Learning to design an antibody against a phage tail assembly protein

The target is a phage tail assembly protein from Rhizobium leguminosarum: MITYQLSKPVEHGGHTYQNLSFRAPETGDLIAAEQFKGQISQTVAMLAMMSDVPLPAFKRVPLRELYQIMELTKDFLGNALATTGD

The starting antibody Fv, with heavy (HC) and light (LC) chains each numbered sequentially: VH: QVQLVQSGAEVKKPGASVKVSCKASGYDFKYGFIHWVRQAPGQGLEWMGTINIFLDLTNYAQKFQGRVSMTRDTSTSTVYMELSSLRYEDTAVYYCARSGPYEDDDGIVHANDALDYWGQGTLVTVSS VL: QSVLTQPASVSGSPGQSITISCTGTSSDVEDMDTVSWYQQHPGKAPKLMIYEASERPSGVSSRFSGSKSGNTASLTISGLQAEDEADYYCFSWAKGNRAVFGGGTKLTVL

Folding the sequences together gives this model.
Amino acid sequence: MITYQLSKPVEHGGHTYQNLSFRAPETGDLIAAEQFKGQISQTVAMLAMMSDVPLPAFKRVPLRELYQIMELTKDFLGNALATTGD
Amino acid sequence: QVQLVQSGAEVKKPGASVKVSCKASGYDFKYGFIHWVRQAPGQGLEWMGTINIFLDLTNYAQKFQGRVSMTRDTSTSTVYMELSSLRYEDTAVYYCARSGPYEDDDGIVHANDALDYWGQGTLVTVSS
Amino acid sequence: QSVLTQPASVSGSPGQSITISCTGTSSDVEDMDTVSWYQQHPGKAPKLMIYEASERPSGVSSRFSGSKSGNTASLTISGLQAEDEADYYCFSWAKGNRAVFGGGTKLTVL
């Protein structure tokens, strides 16, 4: 479990998101991410699922903080996304 | 401004290798992707592969498996594509192109997987 | 044959609208959600015109629009102008984090 606190809360659907918790990705997350074509789209979707944040809400995370989240979750992302193009 | 500047034209003999560089500027290179696309004279565009800069992961087109290697140097914001065992049919213009997330004026992050900025191209001629 | 099929050529007169099709011929590319379109003038690098099937980057004329239906994506150019004469390529991500270009379409403006 990796945690990150957003500098400003994100509001979506009557919910407030500020203290994010990222679990290790599971096989179900990988399968669901395949619905997103393109590696950037898959990465963003994976992070949203790992934190249980709706994707529209997750896209409101500032880009600079998305990069910080990627740095913190790098091993999770590397393990999940390490595929050879076969 | 996003800019990709490639190394100059190369002339190689069959059986040799070529290494083309692509230097990026104007965006957060570390978190982006670089794609390599070639175009033989009079022919269409051919995707060769992609490197995920942040994770240092590569995906190559099946046709080039075993002959292509893509590497990056984040300290110089540069990607390299090396194609080995060159043949006459490898004569082409080689392009690098990027993709990466971006933030619009409303603060929404877009996961754009398209090739939005391209280098100027590098002509590689394979000739005896 | 490319797994993304485009007509080899299309033509139109100034002021007309034309459409270029891009059809997936493999289960690996039957979803057109990530299709992008590139314009290439002779001797130049390609330019992104449409991404995610229908989105237009900043700086691209509203005369260019994209759509999809089933396994076919389309690029439509309205108010055709002489400078639109170029080669046009569709591109899509496929299974296994692989990608493919269509074979290209030469647009001639008569």

Every structure and every effect on binding described here is computed rather than measured.

If we introduce HC K30N and HC F54D, should we expect the binder to improve?

Result: No, expect a steep decline. In CDR-H1, HC Asn30 loses the lysine's salt bridge to target Glu71. In CDR-H2, HC Phe54 rests against target Met70, Glu71 and Lys74, whereas aspartate puts a negative charge beside that glutamate. Either change could hurt, and the starting design remains the parent sequence.

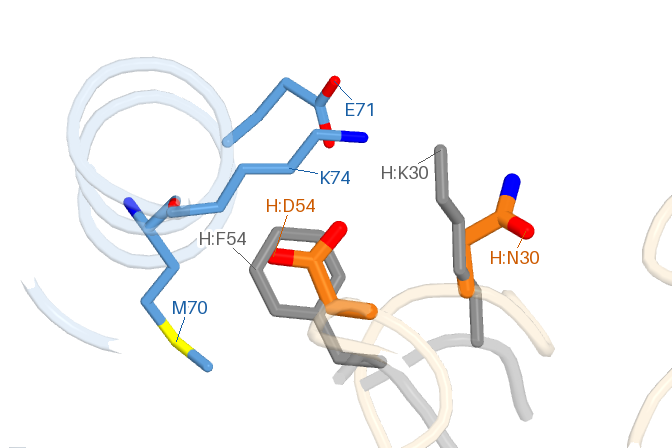
HC F54D and HC K30N near target Met70, Glu71 and Lys74, with old side chains gray, new ones orange and target residues blue. The close-ups each come from a single predicted structure, whose polar contacts are dashed; the text goes by what most predictions agree on, which may be fewer bonds.

What happens to binding in the HC P101F mutant?

Result: It is predicted to go up. HC Pro101 in CDR-H3 touches target Ile40 and Leu63, and phenylalanine extends that reach to Val44, Leu66 and Met70. Covering more of this hydrophobic patch apparently outweighs HC Ala111 losing its hydrogen bond to target Ser41 and its contact with Val44. This mutant becomes the parent sequence.

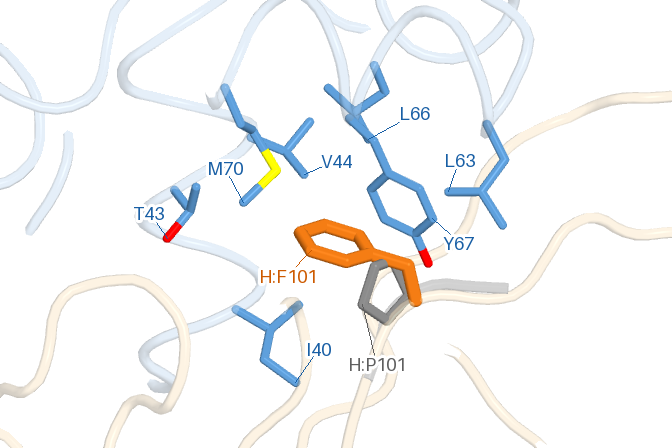
HC P101F among target Ile40, Val44, Leu63, Leu66 and Met70.

Does HC F54Y with LC D28L leave binding unchanged?

Result: No, predicted binding falls sharply. HC Tyr54 keeps the ring's contacts and adds hydrogen bonds to the backbone of target Met70 and Glu71, while LC position 28 has no stable target contact before or after. The contacts do not explain the loss, and neither change is kept.

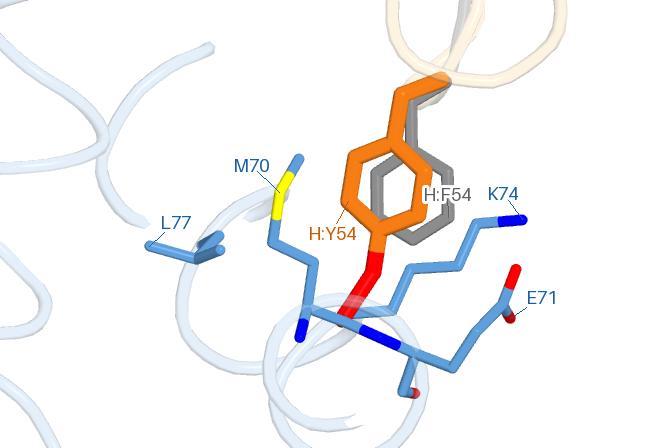
HC F54Y beside target Met70, Glu71, Lys74 and Leu77.

How does the mutant with HC Y31R and HC L57V stack up against the parent sequence?

Result: It is predicted to fall far behind. In the parent sequence, HC Tyr31 lies against target Tyr67, Met70 and Glu71 and hydrogen bonds to the glutamate, while HC Leu57 touches target Leu81 and Ala82. The mutant cannot be placed reliably on the target, so its contacts are unknown.

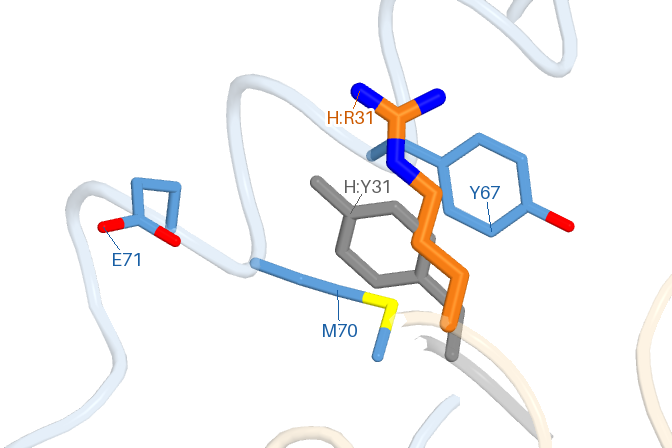
HC Y31R with target Tyr67, Met70 and Glu71.

Could HC E103Q with LC T34G weaken the interaction?

Result: Unlikely; the pair is predicted to strengthen it. HC Gln103 keeps the glutamate's contact with target Leu63, hydrogen bonds to that residue's backbone and reaches target Pro62. LC Gly34 gives up the threonine's contact with target Lys37, and HC Val109 settles against target Lys59. A neutral amide may suit this stretch of backbone better than a carboxylate, though either change could supply the gain. Both enter the parent sequence.

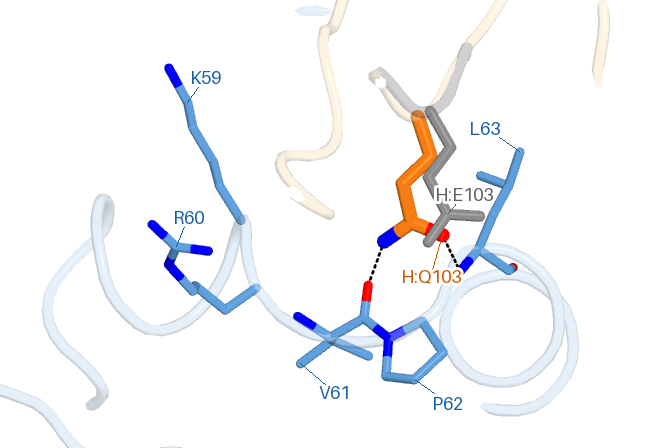
HC E103Q along target Lys59 to Leu63.

Should we expect HC Y31R with HC F54M to improve the binder?

Result: No, expect a large decline. The changes remove both aromatic rings lying against target Met70 and Glu71. That lost packing is a plausible cause, but the modelled complex is too uncertain to show what replaces it.

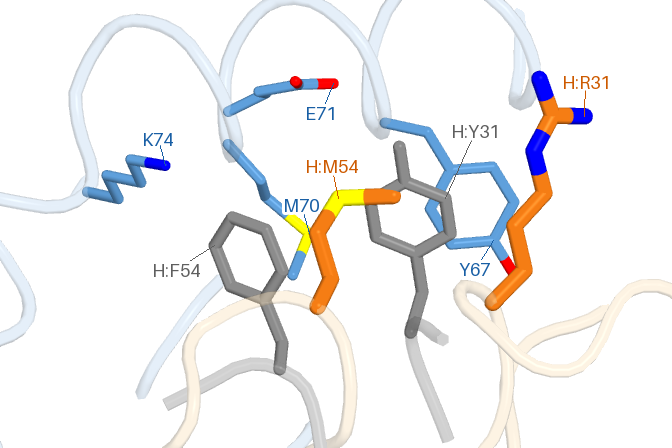
HC F54M and HC Y31R near target Tyr67, Met70, Glu71 and Lys74.

What happens to binding in the HC F101L mutant?

Result: It is expected to stay put. Leucine still touches target Ile40, Leu63 and Leu66, but drops the ring's contacts with Thr43, Val44 and Met70. Covering the core of the patch seems sufficient. The parent sequence keeps HC Phe101.

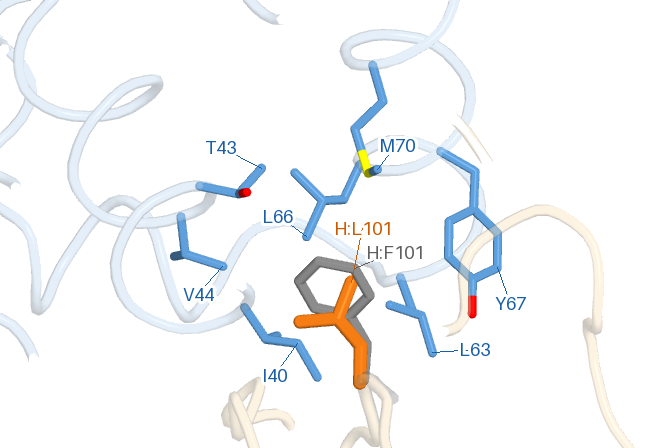
HC F101L among target Ile40, Leu63, Leu66 and Met70.

Does HC L55I with LC W93H leave binding unchanged?

Result: No, predicted binding goes down. HC Ile55 keeps target Gly78 and Leu81 but loses Leu77, and the smaller LC His93 keeps target Gly38 but loses Lys37. HC Asn52 gains a hydrogen bond to target Gln39, while LC Asn97 loses one to target Gln42. Thinner packing at either changed site may be responsible.

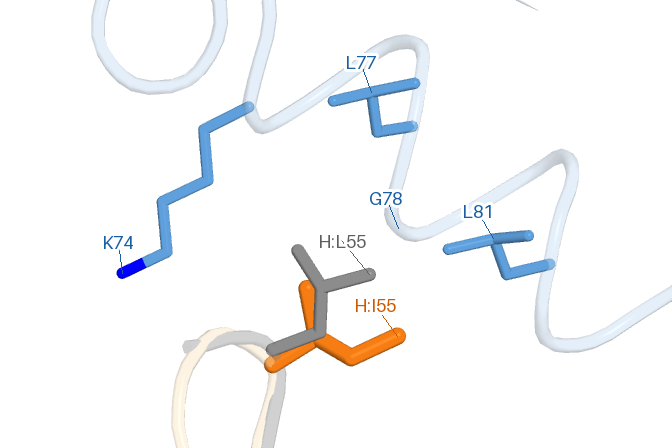
HC L55I beside target Lys74, Leu77, Gly78 and Leu81.

How does the HC F54E mutant compare with the parent sequence?

Result: Its predicted binding is far behind. This lone change shows that HC position 54 matters in itself. No dependable structure emerges, but glutamate probably sacrifices the ring's packing on target Met70, Glu71 and Lys74, and may be repelled by Glu71.

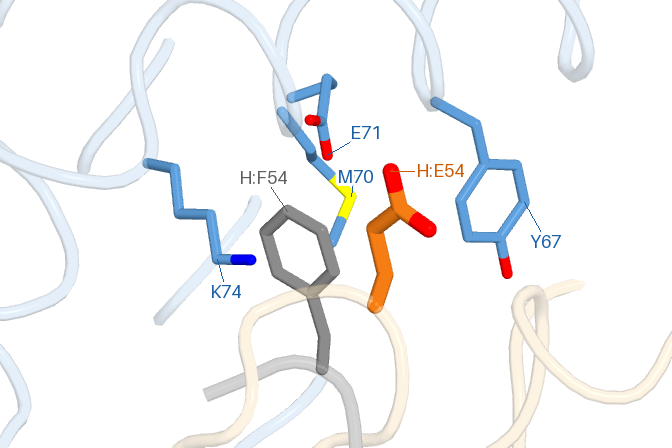
HC F54E with target Tyr67, Met70, Glu71 and Lys74.

Could HC S99P with LC N97Y weaken the interaction?

Result: Yes, it is predicted to weaken it. HC Pro99 presses on target Ile40, which serine only grazes. LC Tyr97 keeps the asparagine's contacts with target Gln39, Gln42 and Gly85 and adds a hydrogen bond to Thr84. However, HC Phe101 trades target Met70 for Tyr67, and HC Val109 loses target Leu63. The rigid proline may reshape CDR-H3, although the two changes cannot be separated.

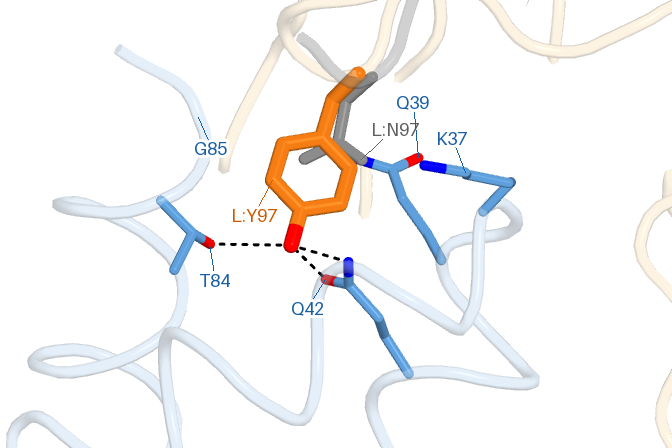
LC N97Y near target Gln39, Gln42, Thr84 and Gly85.

If we introduce HC F54L and HC I108D, should the binder improve?

Result: No, expect a decline. HC Asp108 stays against target Arg60 and adds a salt bridge to it. Yet HC Leu54 touches only target Met70 and Lys74, HC Tyr31 also stops packing against target Glu71, and HC Leu55 exchanges target Leu81 for Lys74. The new charge pair apparently fails to offset the disturbed packing.

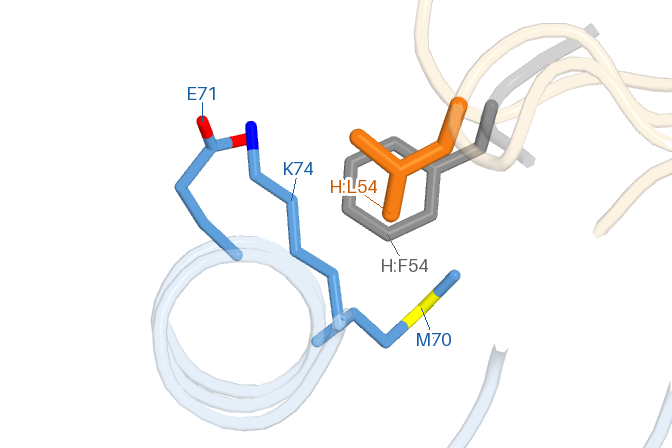
HC F54L beside target Met70, Glu71 and Lys74.

What happens to binding with HC Y31I and HC Q103V?

Result: It is predicted to drop steeply. Neither new side chain can make the hydrogen bonds that HC Tyr31 forms with target Glu71 and HC Gln103 with the backbone of target Leu63. This may explain the drop, but the mutant's placement is too doubtful to check.

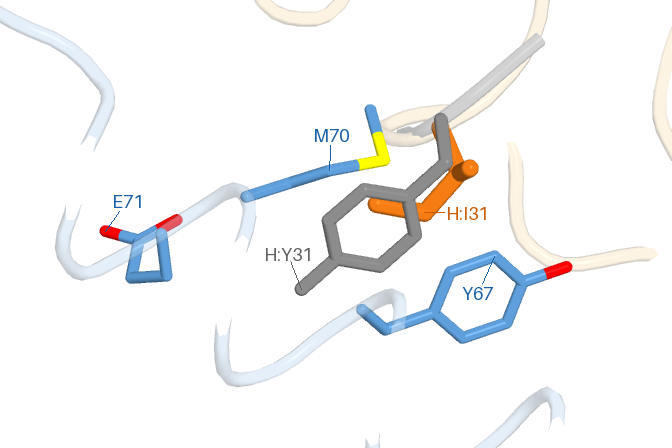
HC Y31I with target Tyr67, Met70 and Glu71.

Does HC F54R with HC A111V leave binding unchanged?

Result: No, computed binding goes far down. Arginine puts a flexible cation where the ring meets target Lys74, and valine adds bulk where HC Ala111 touches target Ile40. Repulsion and crowding are both possible, with no trustworthy structure to decide between them.

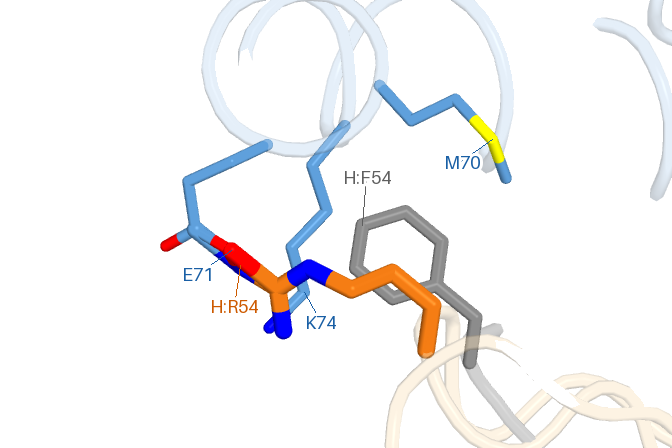
HC F54R near target Met70, Glu71 and Lys74.

How does the HC F101M mutant stack up against the parent sequence?

Result: They are roughly level in predicted binding. Methionine holds target Ile40, Leu63 and Leu66 and adds Tyr67, while losing Thr43, Val44 and Met70. Like leucine, it suggests that this patch needs hydrophobic bulk more than aromaticity. HC Phe101 stays.

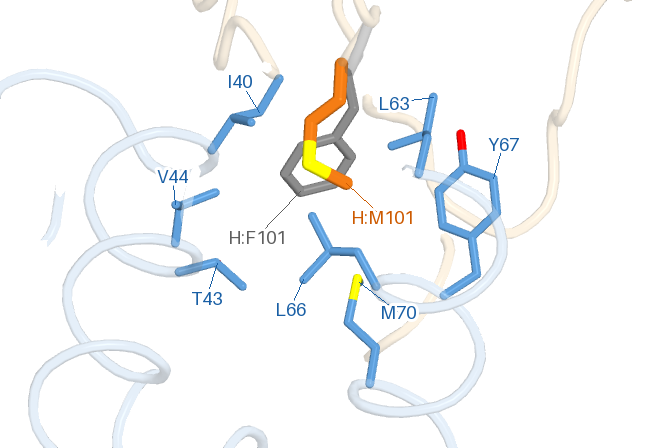
HC F101M among target Ile40, Leu63, Leu66 and Tyr67.

Could HC F54Y with HC F101I weaken the interaction?

Result: Yes, a large loss is predicted. HC Ile101 touches the same target residues as the tolerated leucine. HC Tyr54 keeps its packing and hydrogen bonds to the backbone of target Met70, Glu71 and Lys74, but HC Arg72 now sits near the like-charged target Lys74, and HC Val109 loses target Leu63. Both mutants with HC Tyr54 fare badly, hinting that the hydroxyl is costly to accommodate, though neither isolates it.

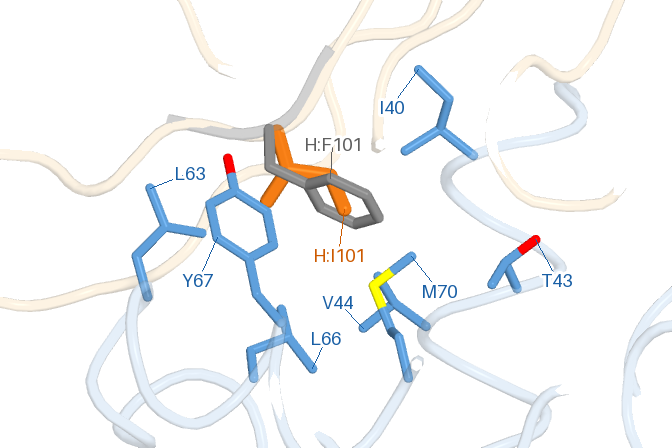
HC F101I among target Ile40, Leu63, Leu66 and Met70.

If we introduce HC T50G and LC P57A, should we expect the binder to improve?

Result: Yes, improvement is expected. HC Thr50 only brushes target Gln39, and neither HC Gly50 nor either residue at LC position 57 makes a lasting target contact. Elsewhere, HC Asn52 gains a hydrogen bond to target Gln39 as LC Asn97 loses touch with it, and HC Asp113 reaches target Lys37. The benefit is probably indirect, perhaps through extra room or flexibility, and could come from either change. Both are kept.

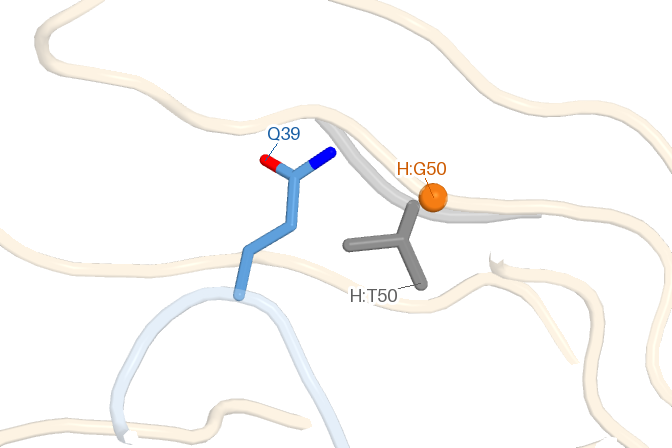
HC T50G beside target Gln39.

The best design carries HC T50G, P101F and E103Q with LC T34G and P57A, and is predicted to bind far better than the start, with a confidently modelled interface: VH: QVQLVQSGAEVKKPGASVKVSCKASGYDFKYGFIHWVRQAPGQGLEWMGGINIFLDLTNYAQKFQGRVSMTRDTSTSTVYMELSSLRYEDTAVYYCARSGFYQDDDGIVHANDALDYWGQGTLVTVSS VL: QSVLTQPASVSGSPGQSITISCTGTSSDVEDMDGVSWYQQHPGKAPKLMIYEASERASGVSSRFSGSKSGNTASLTISGLQAEDEADYYCFSWAKGNRAVFGGGTKLTVL

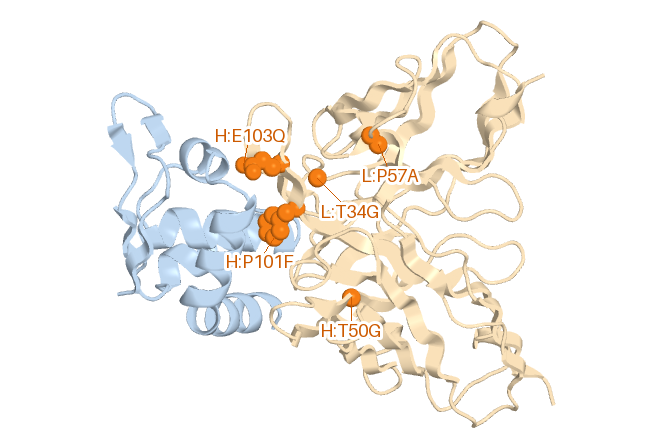
The whole final complex, with the target pale blue, the binder pale orange and side chains that differ from the start as orange spheres.

What does this target want from a binder? The predictions favor a sizeable hydrophobic side chain at HC position 101, facing target Ile40, Leu63 and Leu66, where phenylalanine, leucine and methionine do about equally well. They favor HC Phe54 and HC Tyr31 against the target helix bearing Met70 and Glu71, with HC Lys30 pairing with that glutamate. The case for HC Phe54 is the firmest of these three, since the others change only in pairs. HC Leu55 and Leu57 continue the packing toward target Leu81.

Around this core, the favored design has neutral HC Gln103 bonding to the backbone of target Val61 and Leu63, HC Asp113 bonding to the backbone of target Gln39 through Ser41, and LC Trp93 against target Lys37 and Gly38. Small residues at HC position 50 and LC positions 34 and 57 accompany predicted gains, though none is tested alone.

The predictions argue against replacing HC Phe54, especially with a charged residue, and against giving up HC Tyr31. They also caution against trusting an added hydrogen bond or salt bridge, since mutants that gain one can still fall behind.